Sequence Edits in a Three-Helix Minibinder Against an SRPBCC Family Protein

The target is an SRPBCC family protein from Chloroflexota, a member of a superfamily known for folds that enclose a hydrophobic pocket. The binder is a minibinder of 94 residues. Both the structures and the effects on binding described here are computed, and no experiment has tested them.

Target sequence: MKAIQVKASRIIDAPPADVYAVIRDYNVGHQAILPRPPFEEMIVEKGGVGAGTVLRLRLKVYGQVYHYHQAVSEPEPGRVILEEDLNSTQRTRFIFEAVDGGRKTNITIHSEYPPAPGIAGFFQRYMIPAVTRPVYHRELNLLADYLRDQAQASSQPNTAKA

Starting design: MTKEEFLEQLKKADIKQLEGLEDYLKDELGVEVELDDEEGILIYYNSSYPYADEVVDAYKKSVDEFKEYLKENGWLDEEVEDEIDKYFYNIKEV

Folding the sequences together gives this model.
């Protein structure tokens, strides 16, 4: 059976370099935009910024706990970040495309999930994308908010201090 | 494998999958799922939630594709299809 595909995209009002920097930083930026729920914990075991990072994730979806142990690589630095599960063929790509002359970014989250064997796999083929895409849109919205808040903080640091 | 054994496997697979998603579907996506011994999977959905229709459509496509697989492999006759329809197509907008 073919791998199950999930895609979500959003245009972010920030240049690709700024958006990429948030996602590649698993210590700060990526932590801040991780949707909770369903994510409960993302632990950096190794690295923490870009390729060479190793993560453990714990998700809780309605009493079911899912553990992922992932390696991060940057197969196209500045354009693609890849997260590969070490215990399955599950993987997720963040794809960053310049739009509006490089002033904005079209970011795509693209995941591939191995289907369960048997009857469950037929339902997962359509159900996993349908229930997962809202989570990815929430992540992309948190990302947009994070970058907007950073831009506002930078434009008015300390104007009201003392 | 008997028809009843097949249907029991189907119920076991559905229960396991749906129990993990029940509150998420209801609270976040507006899709309430109940399992009934006689009527099968009961789905109630609220189209005021932005993703509810998409989830219900994905469910229907899953059932349709499952039936096509059974048909292609010679496992789908009128009695099996009637049981699948009874078990899976109890869907109501609320």

The starting design lies mainly along the target's helical stretch from I119 to H137, a surface rich in aromatic and aliphatic side chains but punctuated by arginines. Binder helix 1 places F6 on I119, L21 on V61 and Y62, and L29 on V131 and P134, while Y24 packs on V131 and V135 and hydrogen-bonds to the backbone of V131. Helix 2 carries much of the rest. Its Y51 meets P134 and H137, V55 meets A130, F66 meets I119 and F122, and Y69 meets F122, while E54 and E65 form salt bridges with R133 and R125. Helix 3 contributes F88, which packs on F123. Each trial below makes one edit to the parent sequence, meaning the best design so far.

1. The first trial makes the edit A58→I in helix 2. In the parent sequence, the small A58 sits against the target's Y126. The variant is predicted to bind worse, so A58 stays. The model does not place the isoleucine with confidence, so its contacts cannot be read. One plausible inference is that the bulkier side chain fits poorly where alanine sat close to the target.

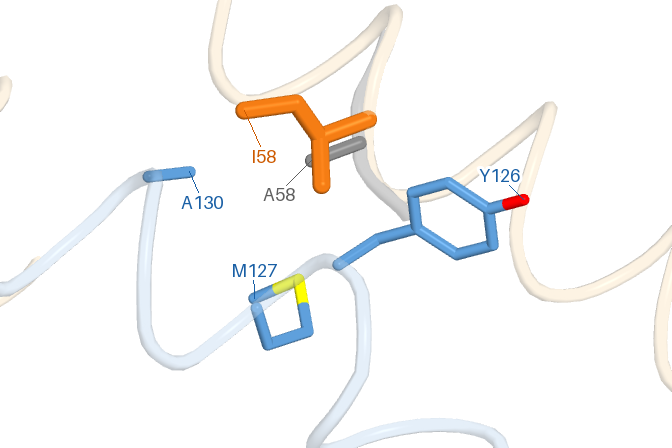
Close-up of A58→I, with the old side chain in gray, the new one in orange and target residues Y126, M127 and A130 in blue. The close-ups each come from a single predicted structure, whose polar contacts are dashed; the text counts only contacts that most of the models share.

2. The next edit is E19→L, in helix 1. E19 makes only marginal contact with the target's Y62. Predicted affinity increases by a large margin, and L19 is carried forward into the parent sequence. The leucine packs on M127, and nearby K16 and E22 now touch Y62 while L18 reaches A120. Y24 loses its hydrogen bond to the backbone of V131 in this model, and Y51 loses H137. The likely reason for the gain is that a nonpolar side chain suits M127 better than a charged one.

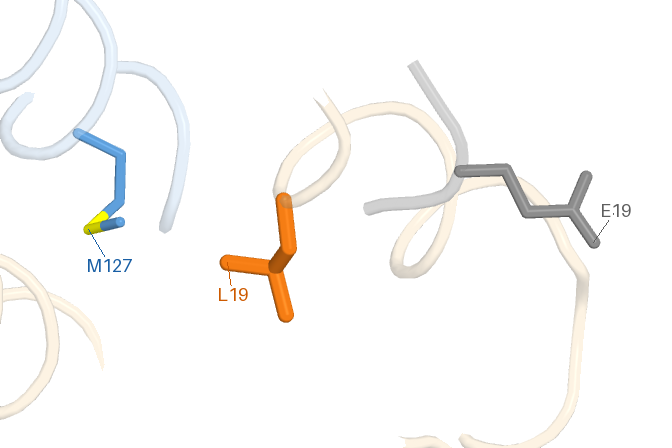
Close-up of E19→L, showing target residue M127.

3. Trial 3 tests E28→I, further along helix 1. E28 packs on P37 and forms a salt bridge with R138 of the target. The calculation scores the variant about level with the parent sequence, which is left unchanged. I28 still packs on R138 but cannot pair with its charge. The salt bridge therefore seems to contribute little to the prediction, perhaps because the contact with R138 partly survives without it.

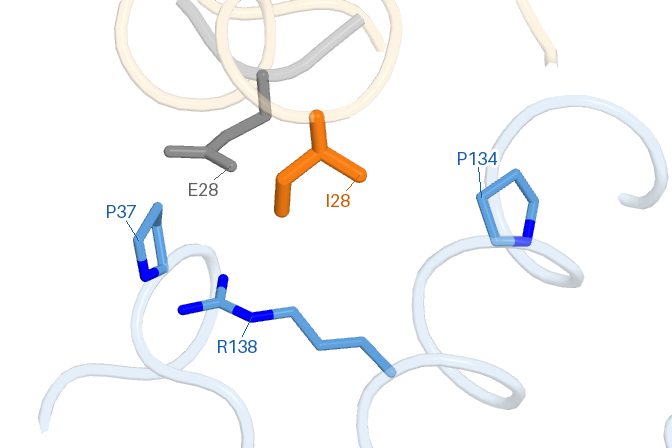
Close-up of E28→I, showing target residues P37, P134 and R138.

4. In helix 3, the edit is F88→I. The phenylalanine packs on the target's F123. The variant scores below the parent sequence, and F88 is retained. The isoleucine makes only slight contact with F123, and two contacts elsewhere, K16 with Y62 and Y24 with P38, disappear. The smaller, non-aromatic side chain probably covers F123 less well.

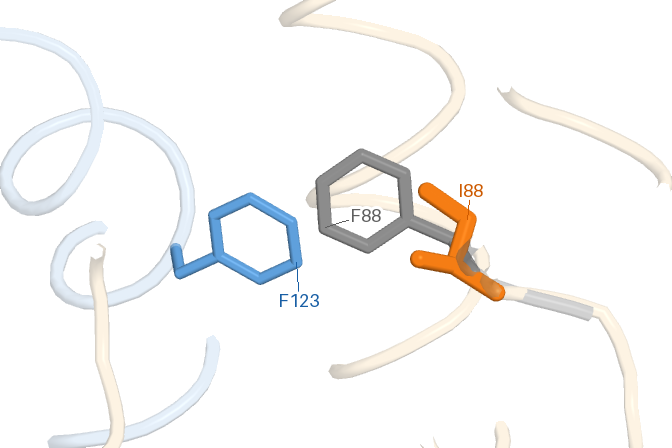
Close-up of F88→I, showing target residue F123.

5. Trial 5 returns to helix 1 with D14→I. D14 has no lasting contact with the target. The edit is favored by the calculation, and I14 joins L19 in the parent sequence. The isoleucine packs on F123, where a nonpolar side chain is likely to be more at home than an aspartate. Q17 also gains packing on F123 and a hydrogen bond to Q124. The rearrangement has costs: L19 no longer packs on M127, nor L18 on A120.

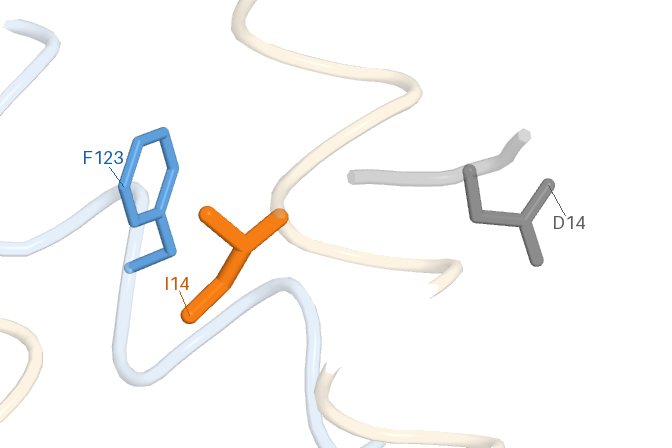
Close-up of D14→I, showing target residue F123.

6. The edit F66→G removes a large side chain from helix 2. F66 packs on I119 and F122 of the target. Predicted affinity is essentially unchanged, and the parent sequence keeps its phenylalanine. G66 has only a trace of contact with F122. The contacts alone do not explain why so much lost packing has so little predicted effect.

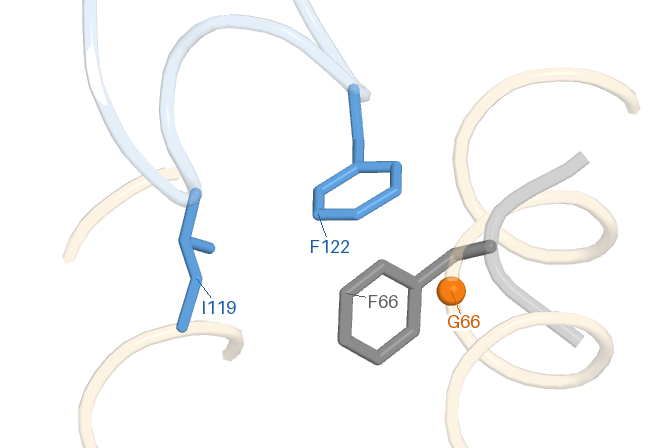
Close-up of F66→G, showing target residues I119 and F122.

7. Trial 7 replaces an aromatic residue of helix 1 with a charged one, Y24→R. In the current parent sequence, Y24 packs on Y62 and V131 and hydrogen-bonds to the backbone of V131. The arginine variant is disfavored by the calculation, so Y24 remains. R24 keeps the hydrogen bond but loses the packing, while E28 regains its salt bridge with R138. The result suggests that the tyrosine's aromatic surface matters here, beyond its ability to hydrogen-bond.

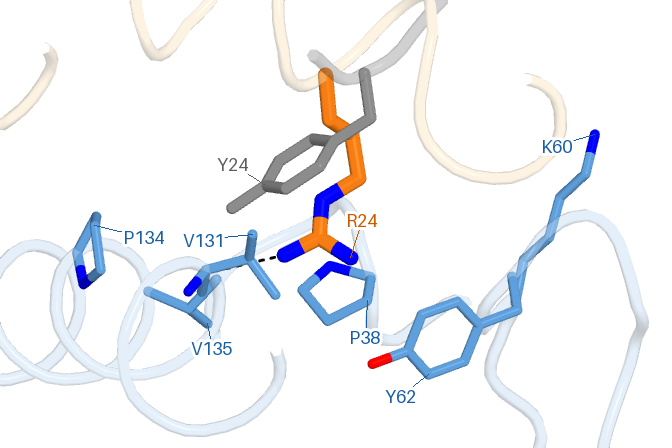
Close-up of Y24→R, showing target residues P38, K60, Y62, V131, P134 and V135.

8. One helical turn before L21 lies Q17, edited here as Q17→A. The glutamine packs on F123 and Q124 and hydrogen-bonds to Q124. The alanine variant is predicted to bind far worse, and Q17 is kept. A17 has no lasting contact with the target. L10 gains packing on F123 and E28 pairs with R138, yet L18 and Y59 both lose F123. The short, nonpolar alanine cannot replace the glutamine's hydrogen bond or its reach, which probably accounts for much of the loss.

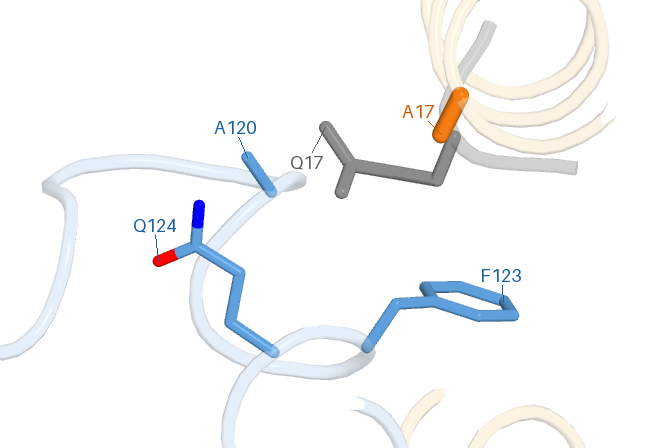
Close-up of Q17→A, showing target residues A120, F123 and Q124.

9. Position 58 is revisited with A58→V. In the updated parent sequence, A58 packs on both Y126 and M127. Valine scores far below alanine, and the parent sequence stands. As with isoleucine, the new side chain has no reliable placement in the model. Even this modest increase in size may be more than the site accepts.

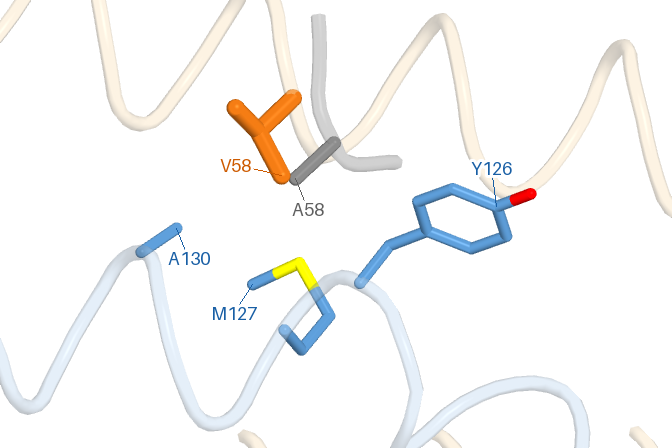
Close-up of A58→V, showing target residues Y126, M127 and A130.

10. Trial 10 trims a residue near the start of helix 1, L10→V. L10 packs on the target's I119. The calculation finds no clear difference between the two, and L10 is retained. V10 still packs on I119, although F66 loses its contact with F122. The preserved nonpolar contact is a likely reason for the similar prediction.

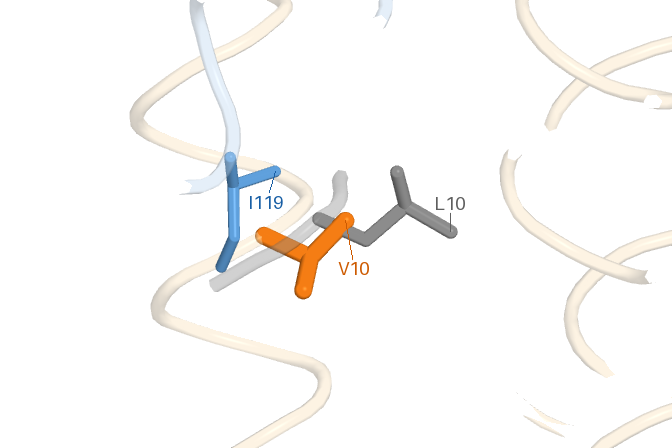
Close-up of L10→V, showing target residue I119.

11. A third substitution at position 58 is A58→F, again replacing an alanine that rests on Y126 and M127. Predicted affinity decreases sharply, and A58 remains in the parent sequence. The phenylalanine, too, lacks a dependable pose. Its bulk is the simplest explanation, though without a clear pose this stays an inference.

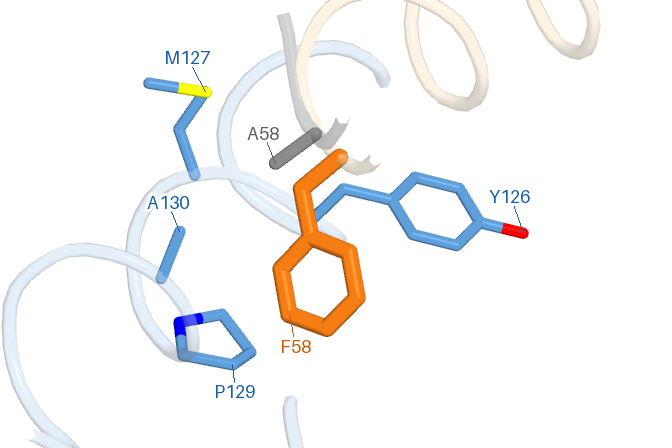
Close-up of A58→F, showing target residues Y126, M127, P129 and A130.

12. Position 10 is now enlarged, with L10→F. The leucine packs on I119 alone. The variant is predicted to bind better than its parent, and F10 is carried forward alongside I14 and L19. The new side chain packs on both I119 and F122, and S62 gains a hydrogen bond to the backbone of F122. L21 loses V131 and Y59 loses F123. A larger aromatic side chain probably covers more of this nonpolar patch.

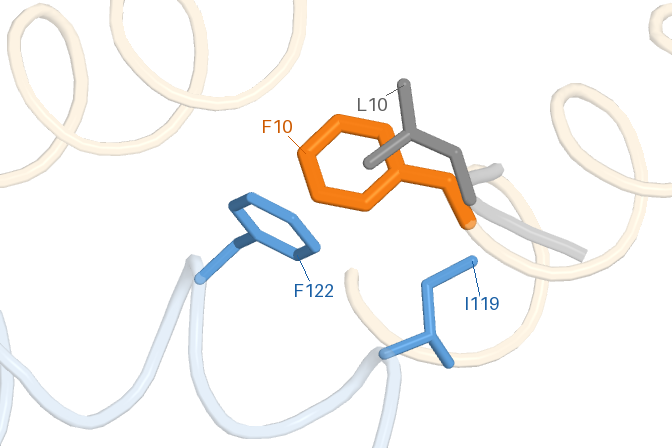
Close-up of L10→F, showing target residues I119 and F122.

13. In helix 2, trial 13 makes the edit E54→W. E54 packs on A130 and forms a salt bridge with the target's R133. The tryptophan variant scores below the parent sequence, and E54 is kept. W54 packs on both A130 and R133, and L21 and Y59 recover contacts with V131 and F123. These gains do not offset the change, perhaps because tryptophan cannot answer the charge of R133.

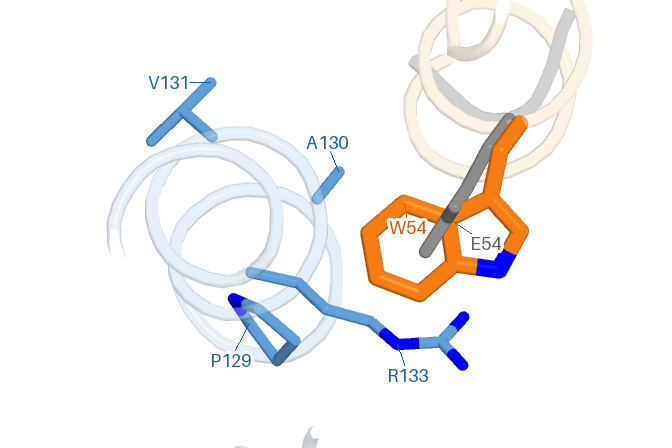
Close-up of E54→W, showing target residues P129, A130, V131 and R133.

14. Next comes Y51→R, one turn earlier in the same helix. Y51 packs on P134 and H137. This edit is disfavored by the calculation, so the tyrosine stays. R51 still packs on P134 and hydrogen-bonds to H137, but it brings a positive charge close to the target's R133. E54 and V55 also lose their packing on A130. Repulsion between the two arginines is a likely contributor.

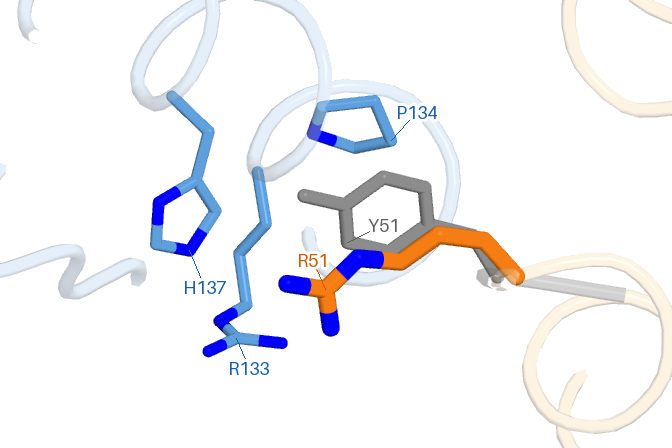
Close-up of Y51→R, showing target residues R133, P134 and H137.

15. The edit Y59→R also introduces a positive charge. Y59 has only light contact with F123 and M127 in the parent sequence. Even so, the variant is predicted to bind far worse, and Y59 is retained. R59 keeps a faint contact with M127, while Q17 loses its hydrogen bond to Q124 and S62 loses those to the backbone of F122 and F123. A charged side chain probably suits these nonpolar neighbors poorly, although the direct contacts alone would not foretell so large a drop.

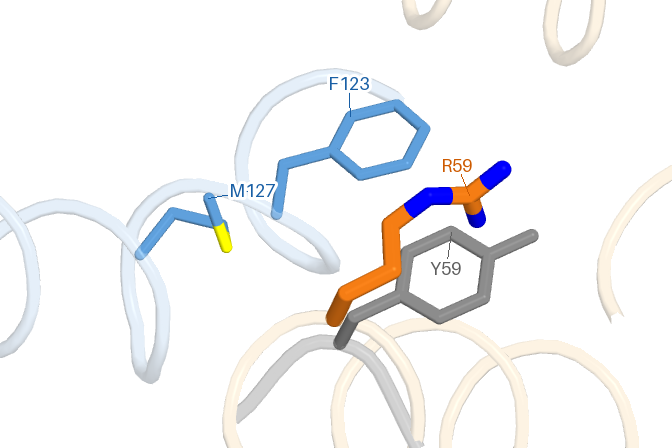
Close-up of Y59→R, showing target residues F123 and M127.

16. The last trial is V55→F, in the middle of helix 2. V55 packs on the target's A130. Phenylalanine lowers the predicted affinity, and the parent sequence keeps its valine. F55 packs on M127 and V131 instead of A130. Q9 gains I119, but Q17 loses its hydrogen bond to Q124 and A58 its contact with M127. The larger side chain may disturb packing that the valine accommodates.

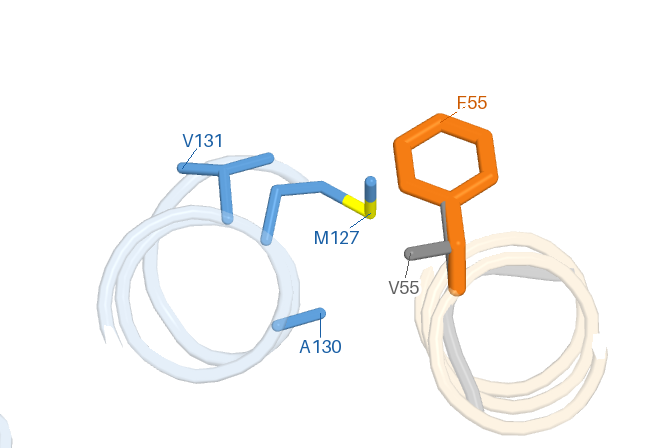
Close-up of V55→F, showing target residues M127, A130 and V131.

The overall best design combines E19→L, D14→I and L10→F, and it is predicted to bind far better than the starting design.

Final design: MTKEEFLEQFKKAIIKQLLGLEDYLKDELGVEVELDDEEGILIYYNSSYPYADEVVDAYKKSVDEFKEYLKENGWLDEEVEDEIDKYFYNIKEV

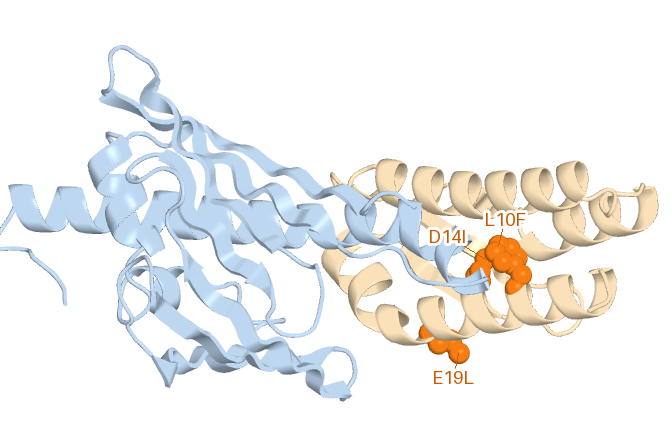
The whole final complex, with the target in pale blue, the binder in pale orange and the side chains that differ from the start as orange spheres.

What the predictions favor is a binder that covers the target's I119, F122 and F123 with nonpolar side chains from helix 1. Position 10 does best with a large aromatic residue, while leucine and valine there score alike. Position 14 favors isoleucine over aspartate. Leucine at position 19 is strongly favored over glutamate, but its contact with M127 is absent from later models, so the source of that benefit is less certain.

Polar groups matter where they have a partner. Q17, with its link to Q124, should be kept, as should E54 opposite R133. E65 pairs with R125 in the final model, though no trial tests it. A salt bridge is no guarantee of value, since losing the one between E28 and R138 changes little.

Y24 and Y51 are best left as tyrosines beside Y62, V131, P134 and H137, and arginine is also to be avoided at position 59. Position 58 calls for a small residue: isoleucine, valine and phenylalanine all score worse than alanine beside Y126 and M127. Valine is preferred to phenylalanine at position 55. Large contacts are not always decisive, as F66 shows, and F88, though favored over isoleucine when tested, has no listed contact in the final model.